Q: What is the starting design, and how does it sit on its target?

Target, adenylate kinase from Bacteroidota: MKLIIFGASGAGTTTLAQSLGHQLGWTHLDADDYYWANTPIPYEVKVPLEERHENLRQDLEASKQVIISGSLVTWGKYWLQAFDLGIFLRIPHEVRMERLKQREIDRYGKALESEYRQKKMHEFLTWASQYDDPSFASRNISQHRRWIELLECEVLEIDGDFTNEARMQKVLDKIEKMKSKK

Starting minibinder: QDISAEELKRRNSPLTFALIVILARRAQRYGLTPEQLMAAVRKALDKNGMPESEAEALYRNTVAYLRAIAQ

This is the structural model for those sequences.
């Protein structure tokens, strides 16, 4: 069984995927590990589409039981058919933005003292803040809604500031219901 | 002793063998040094909720897998 957990940056997709993978004994793959090149300072150099697609596809096929966290909307048609269940996470805008700000502080620590890193943080937070704007030309709610319409699998939407444990239980209940039908 | 890829698959859980294959591919894609491969091993364990105590074994099995597929 192969799951995709997606949403806005800061929605908690990776945290949920880690917890589910640990509890189920499933492989967890983080799409950001394929999107960004392996550089000393992370999140600066993108991997070309053809390369990140093939890398993630190969690693998805390494196990029968996989959870991917992240957004694959721009990664091509293969990903529309790759999953048995999608999980779409939403949380209130202010909660999401506060989490992202804190995550940047925790991730970079003293490196945030540099003008360069402050500029990058501002650019990232500005980008992430536009998710709820349907007219935004990048990752936004409309792009994810359209992707849900194209996905061949069911999508469980979890909308609200739930705890990670509550989200896990909702996903586990859905998985068990699907196993009962099969 | 040189262990085959098939023996590594038999000796490890499906999750652990998937991680071995993934880490080996990452090592090849980026030309990872031993230190960088161990860092990637630790990151993979953390992301999959597995204890740090498994790091040495996962590292060694990944190196063994790399040797097995190079033939």
């Amino acid at each position: 069984m192969k799951l995709i957990i997606f949403g806005a940056s800061g929605a908690g997709t990776t945290t949920l995927a880690q917890s589910l993978g640990h509890q189920l004994g499933w492989t967890h793959l983080d799409a950001d590990d394929y999107y960004w090149a392996n550089t000393p300072i992370p999140y600066e150099v993108k991997v070309p589409l053809e390369e990140r697609h093939e890398n993630l596809r190969q690693d998805l096929e390494a196990s029968k039981q996989v959870i991917i966290s992240g957004s694959l909307v721009t990664w091509g048609k293969y990903w529309l058919q790759a999953f048995d269940l999608g999980i779409f996470l939403r949380i209130p805008h202010e909660v999401r933005m506060e989490r992202l700000k804190q995550r940047e502080i925790d991730r970079y620590g003293k490196a945030l003292e540099s003008e360069y890193r402050q500029k990058k943080m501002h650019e990232f937070l500005t980008w992430a803040s536009q998710y709820d704007d349907p007219s935004f030309a990048s990752r936004n709610i409309s792009q994810h809604r359209r992707w849900i319409e194209l996905l061949e699998c069911e999508v469980l939407e979890i909308d609200g500031d739930f705890t990670n444990e509550a989200r896990m239980q909702k996903v586990l209940d859905k998985i068990e219901k699907m196993k009962s039908k099969k | 002793q040189d262990i085959s890829a098939e023996e590594l698959k038999r000796r490890n859980s499906p999750l652990t063998f998937a991680l071995i294959v993934i880490l080996a591919r990452r090592a090849q894609r980026y030309g990872l040094t031993p230190e960088q491969l161990m860092a990637a091993v630790r990151k993979a364990l953390d992301k999959n909720g597995m204890p740090e105590s498994e790091a040495e074994a996962l590292y060694r099995n990944t190196v063994a897998y790399l040797r097995a597929i190079a033939q």

A: On its second helix, L15 rests on target G25 and T27, I22 on target D59 and A62, and R25 and R29 both form salt bridges with target D59. Its third helix meets target H28, D30 and D33. Every structure and binding outcome here is computed, not measured.

Q: Binder L15 lies against target G25 and T27, while R29 hydrogen-bonds to target N55 and pairs with D59. What would you expect L15E/R29I to do to binding?

A: Probably weaken it. The mutant has no reliable pose, and either the new charge at a packing site or the lost salt bridge could be responsible.

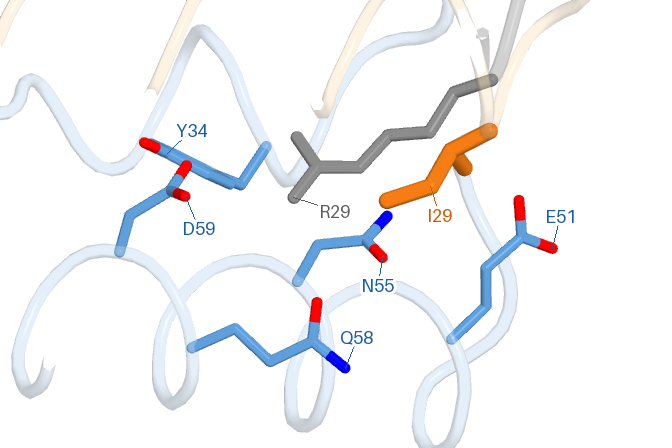
R29I near target Y34, E51, N55, Q58 and D59, with the old side chain gray, the new one orange and target residues blue. Here and below, any dashes link polar atoms that lie close in one sampled model; some don't hold up in repeat predictions, and the text doesn't count them.

Q: Binder R26 only grazes target D33 and Y34. Is R26F likely to make the binder stickier?

A: No, likely less sticky, with no dependable placement. Such light contacts explain little, though a positive charge may suit this acidic neighborhood.

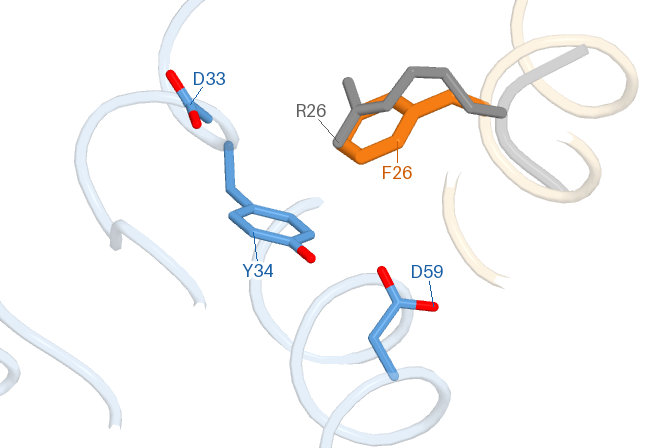
R26F near target D33, Y34 and D59.

Q: Binder R25 hydrogen-bonds to the backbone of target Q58 and pairs with D59; N48 bonds to target H28's backbone. Can R25L/N48H be regarded as beneficial?

A: No, it is predicted to be detrimental, and the pose becomes uncertain. Leucine cannot make arginine's polar contacts, but the two mutations are not tested separately.

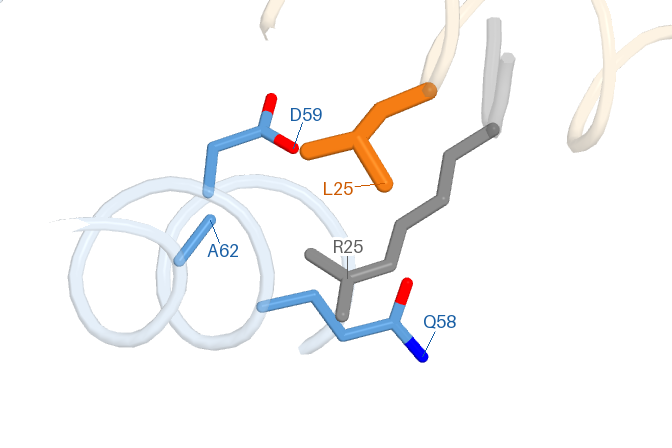
R25L near target Q58, D59 and A62.

Q: Binder K47 pairs with target D30 and D33 and, like N48, bonds to target H28. Does K47N/N48H leave the target bound more firmly?

A: Yes, far more firmly in the prediction, making this the best design so far. N47 gives up the salt bridges and hydrogen-bonds to target Q18 and H28. H48 keeps the backbone bond and packs against target T27 and H28. A close fit along this strand may matter more than charge pairing, though the credit belongs to both mutations together.

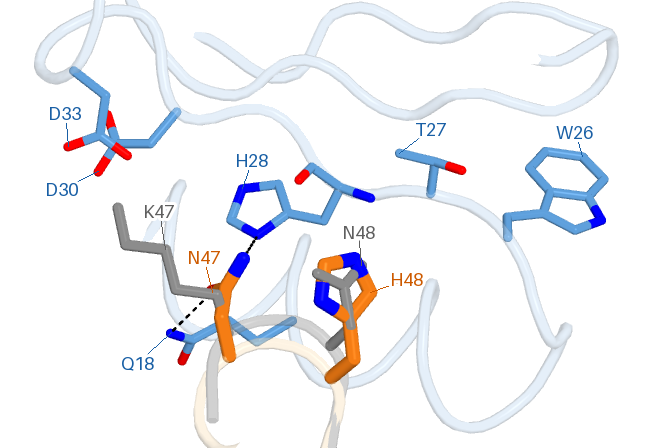
K47N/N48H near target Q18, W26, T27, H28, D30 and D33.

Q: With those carried forward, binder R29 still engages target N55 and D59, and D46 has no steady contact. Could R29Y/D46E give a tighter hold?

A: No, the predicted hold is far looser, without a trustworthy pose. The contacts do not reveal which mutation is responsible.

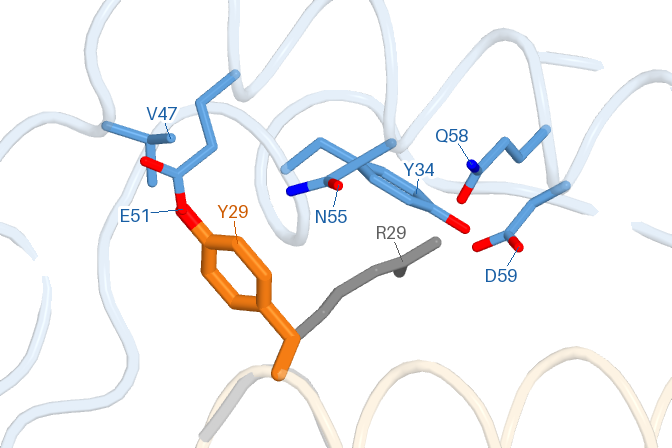
R29Y, laid onto the earlier design's pose, near target Y34, V47, E51, N55, Q58 and D59.

Q: Binder N47 bonds to target Q18 and H28, and H48 lies against target T27 and H28. What should N47R/H48N do to binding?

A: Probably weaken it greatly. R47 restores salt bridges to target D30 and D33, and binder D46 gains a backbone bond to target Q18, but N48 does not pack against target T27. This resembles the starting arrangement, again suggesting that fit outweighs charge here.

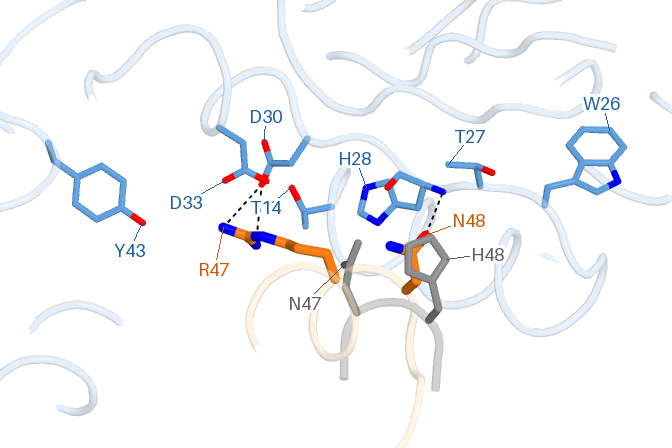
N47R/H48N near target T14, W26, T27, H28, D30, D33 and Y43.

Q: Binder H48 both packs against target T27 and H28 and bonds to the latter's backbone. Is H48Y likely to be stickier?

A: No, likely much less sticky, with no convincing pose. The larger ring may not fit where histidine does.

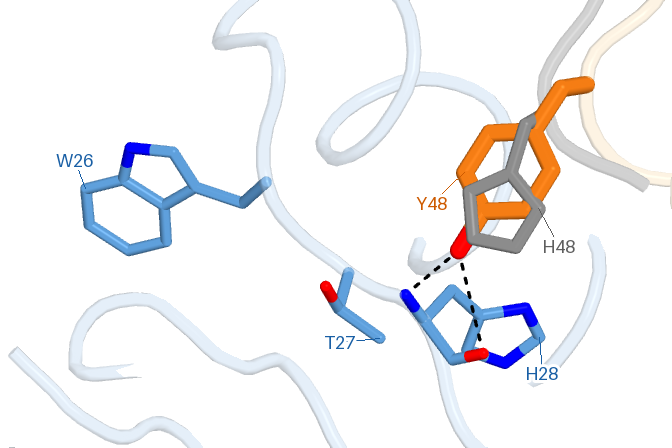
H48Y near target W26, T27 and H28.

Q: Binder R29 contacts target N55 and D59, and N47 contacts target Q18 and H28. Is R29A/N47D beneficial for engaging the target?

A: No, it is predicted to be highly detrimental, and no clear pose emerges. Alanine removes a long polar side chain, while aspartate brings negative charge near target D30 and D33; either could hurt.

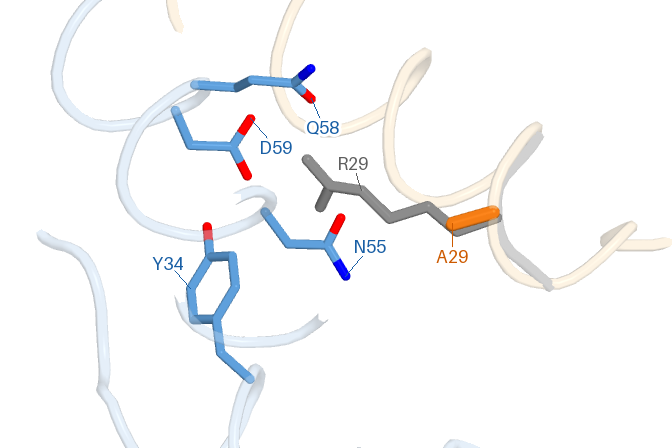
R29A, laid onto the earlier design's pose, near target Y34, N55, Q58 and D59.

Q: Binder R25 engages target Q58 and D59, and N47 bonds to target Q18 and H28. Does R25K/N47Q bind more firmly than the best design so far?

A: No, less firmly, by the prediction. K25 only brushes target Q58 and D59, and Q47 keeps target H28 but loses Q18. Binder R26 shifts from target D33 to Y34 and D59, and binder Y30 leaves target N38. Similar chemistry apparently cannot replace the right shape in at least one position.

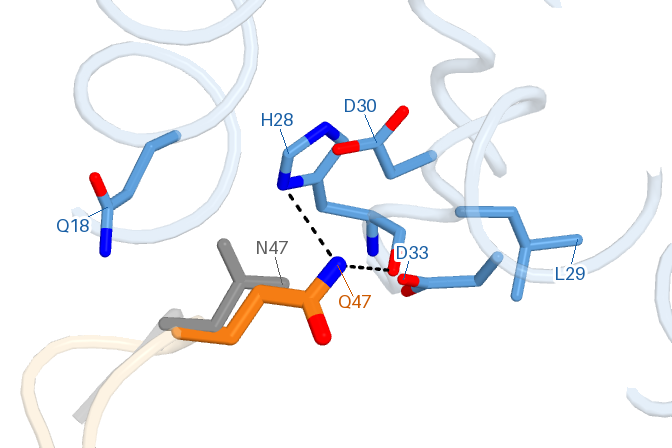
N47Q near target Q18, H28, L29, D30 and D33.

Q: Binder A18 lightly touches target T27, A62 and S63, and L32 skims target N38. Could A18I/L32R tighten the hold?

A: No, the expected hold is much looser, and the placement is unreliable. Isoleucine might crowd the interface, or arginine might disturb the binder's loop.

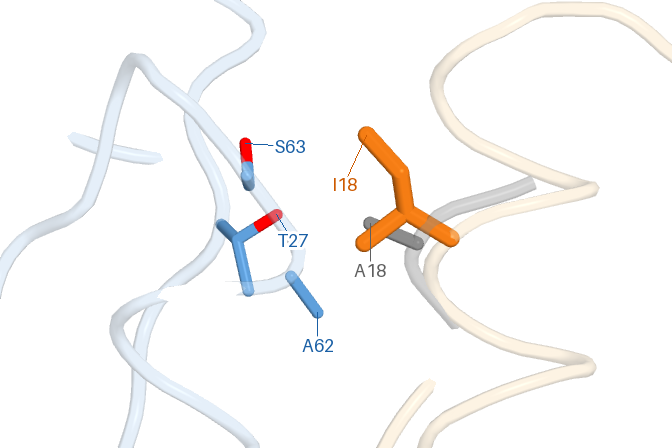
A18I near target T27, A62 and S63.

Q: Binder Y30 rests on target N38. What would you expect from Y30H?

A: Probably much weaker binding. H30 still meets target N38, but hydrogen bonds disappear from binder R26 to target D33's backbone and from binder N47 to target H28. Tyrosine may help seat the whole binder.

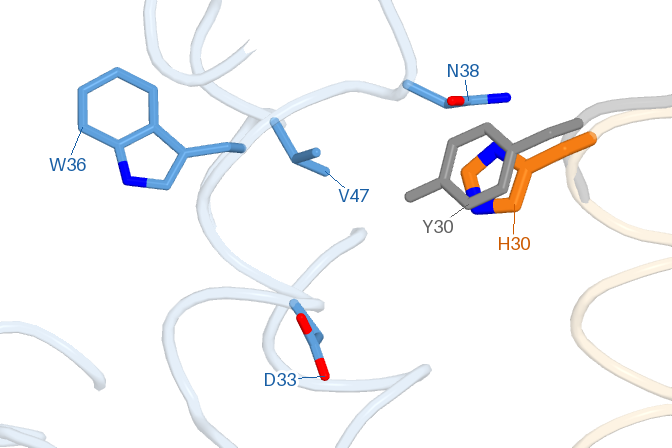
Y30H near target D33, W36, N38 and V47.

Q: Binder R29 bonds to target N55 and pairs with D59. Would R29Q make the binder stickier?

A: No, likely far less sticky, with no settled pose. Glutamine can hydrogen-bond but is shorter and uncharged, so polarity alone seems insufficient.

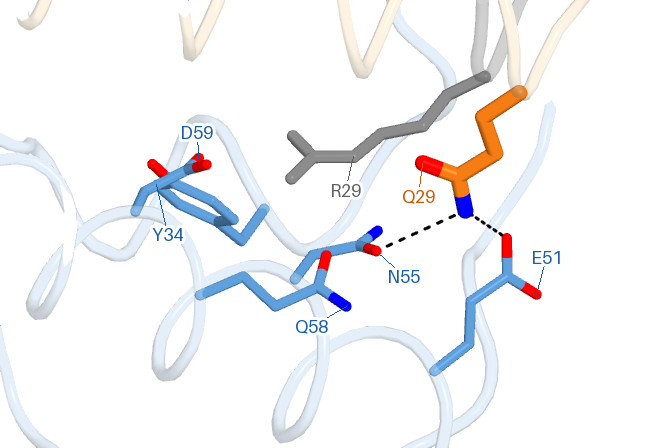
R29Q near target Y34, E51, N55, Q58 and D59.

Q: Binder R25 meets target Q58 and D59, and N47 meets target Q18 and H28. Can R25P/N47E be considered beneficial?

A: No, the prediction is strongly detrimental, leaving the pose in doubt. Proline removes a salt bridge and may distort the helix, while glutamate may repel the target's nearby aspartates.

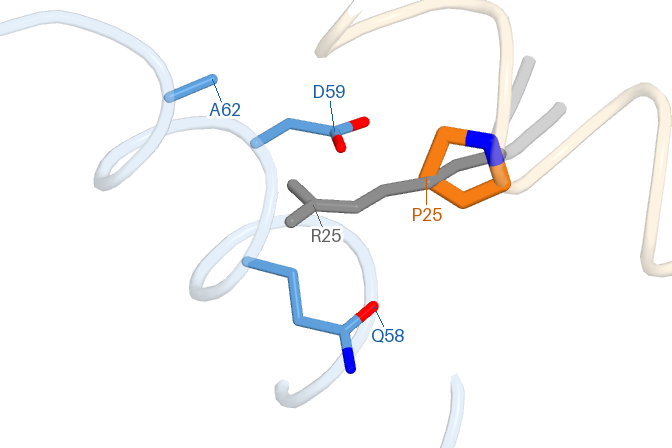
R25P, laid onto the earlier design's pose, near target Q58, D59 and A62.

Q: Binder R29 engages target N55 and D59, beside Y30 on target N38. Does R29T/Y30H leave the target more firmly bound?

A: No, far less firmly in the model, which finds no reliable placement. Y30H is already costly alone, so threonine's share is unclear.

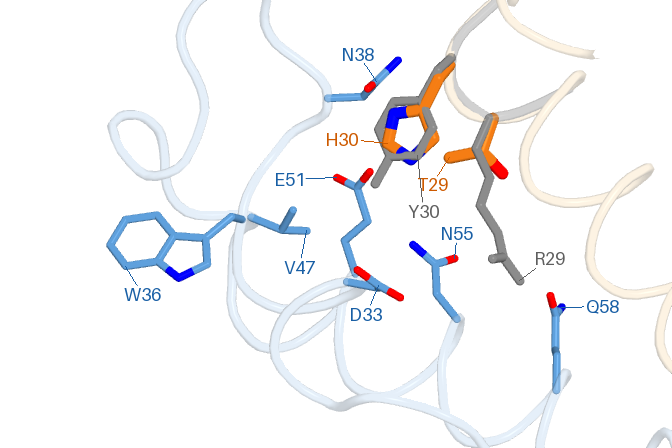
R29T/Y30H, laid onto the earlier design's pose, near target D33, W36, N38, V47, E51, N55 and Q58.

Q: Binder R29 contacts target N55 and D59, while G31, in the following loop, has no steady contact. Could R29Y/G31K give a tighter hold?

A: Yes, a tighter hold is predicted, and this becomes the best design so far. Y29 packs against target E51 and N55 and hydrogen-bonds to E51, while binder Y30 gains target A37. K31 makes no steady contact. The ring may compensate for the lost salt bridge, but R29Y fares badly alongside D46E, so the partner mutation matters. Lysine might help through loop shape or attraction to the acidic surface.

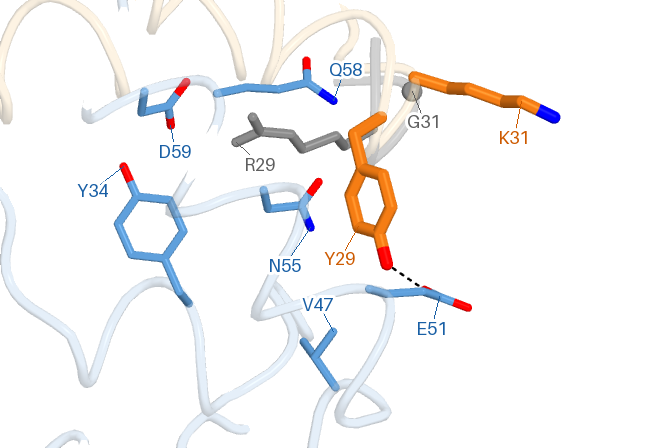
R29Y/G31K near target Y34, V47, E51, N55, Q58 and D59.

Q: In that design, binder L23 has no steady contact with the target. What would L23G do to binding?

A: Probably strengthen it, so the mutation is carried forward. G23 makes no steady contact either, but binder A18 now packs against target A62. Glycine usually destabilizes helices, and the contacts do not really explain the gain; the helix may settle slightly differently.

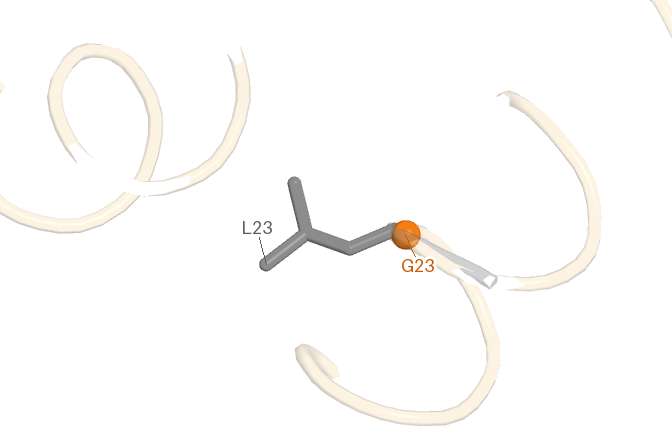
L23G, with no target residue close enough to be drawn.

Q: Binder R25 now bonds to target N55, lies along Q58 and pairs with D59; K43 pairs with target D33. Is R25L/K43P likely to be stickier?

A: No, likely much less sticky, without a credible pose. Both salt bridges become impossible, and proline may disrupt the third helix.

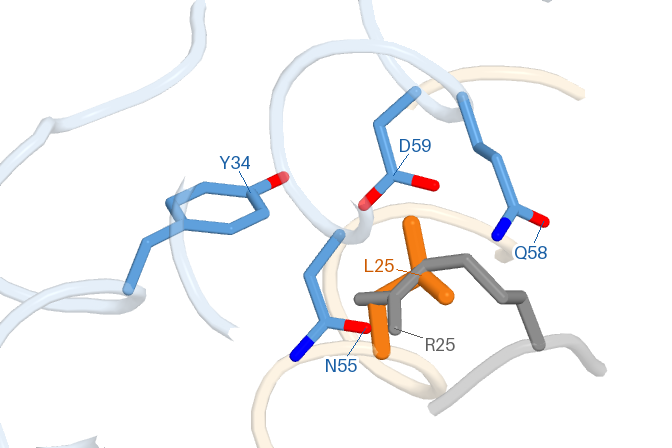
R25L, laid onto the earlier design's pose, near target Y34, N55, Q58 and D59.

Q: Binder R25 contacts target N55, Q58 and D59, and N47 bonds to target Q18 and H28. Is R25L/N47D beneficial?

A: No, it is expected to be very detrimental, with no dependable pose. Losing a positive charge and adding a negative one probably suits this acidic surface poorly.

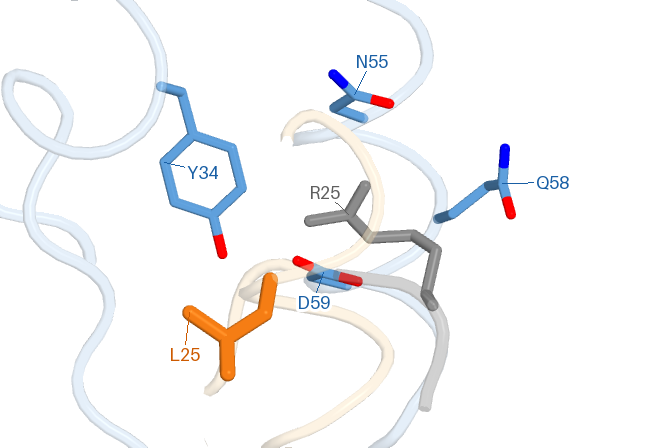
R25L, laid onto the earlier design's pose, near target Y34, N55, Q58 and D59.

Q: Which design is best overall?

A: The one carrying L23G/R29Y/G31K/K47N/N48H. It is predicted to bind far better than the start, with a confidently modelled interface.

Final sequence: QDISAEELKRRNSPLTFALIVIGARRAQYYKLTPEQLMAAVRKALDNHGMPESEAEALYRNTVAYLRAIAQ

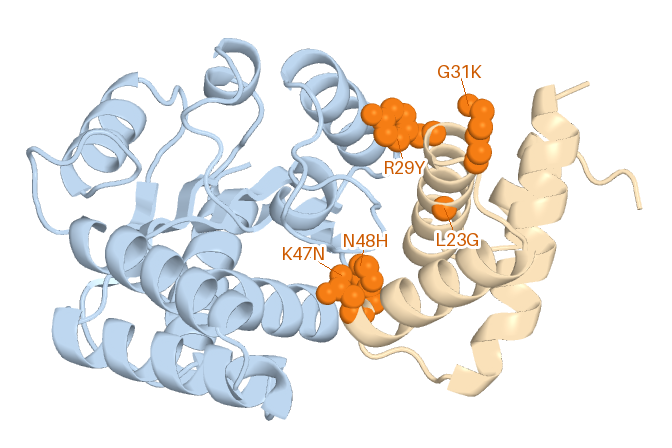
The final complex, with the target pale blue, the binder pale orange and side chains that differ from the start as orange spheres.

Q: What does this target want from a binder?

A: The predictions favor contact from two helices. On the binder's second helix, L15, A18, V21 and I22 provide nonpolar packing around target T27 and A62. Position 25 favors arginine against target N55, Q58 and D59, although its replacements always come with another mutation. Tyrosine suits position 30, against target A37 and N38, and also position 29, against target E51 and N55, when accompanied by K31. Glycine at 23 helps for unclear reasons.

On the third helix, K43 pairs with target D33, while the compact N47 and H48 are favored together against target Q18, T27 and H28, even at the cost of salt bridges.

The predictions argue against phenylalanine at 26, histidine at 30, glutamine at 29 and tyrosine at 48. On evidence from paired mutations only, they also disfavor short side chains at 29, acidic residues at 47 and prolines within the contacting helices.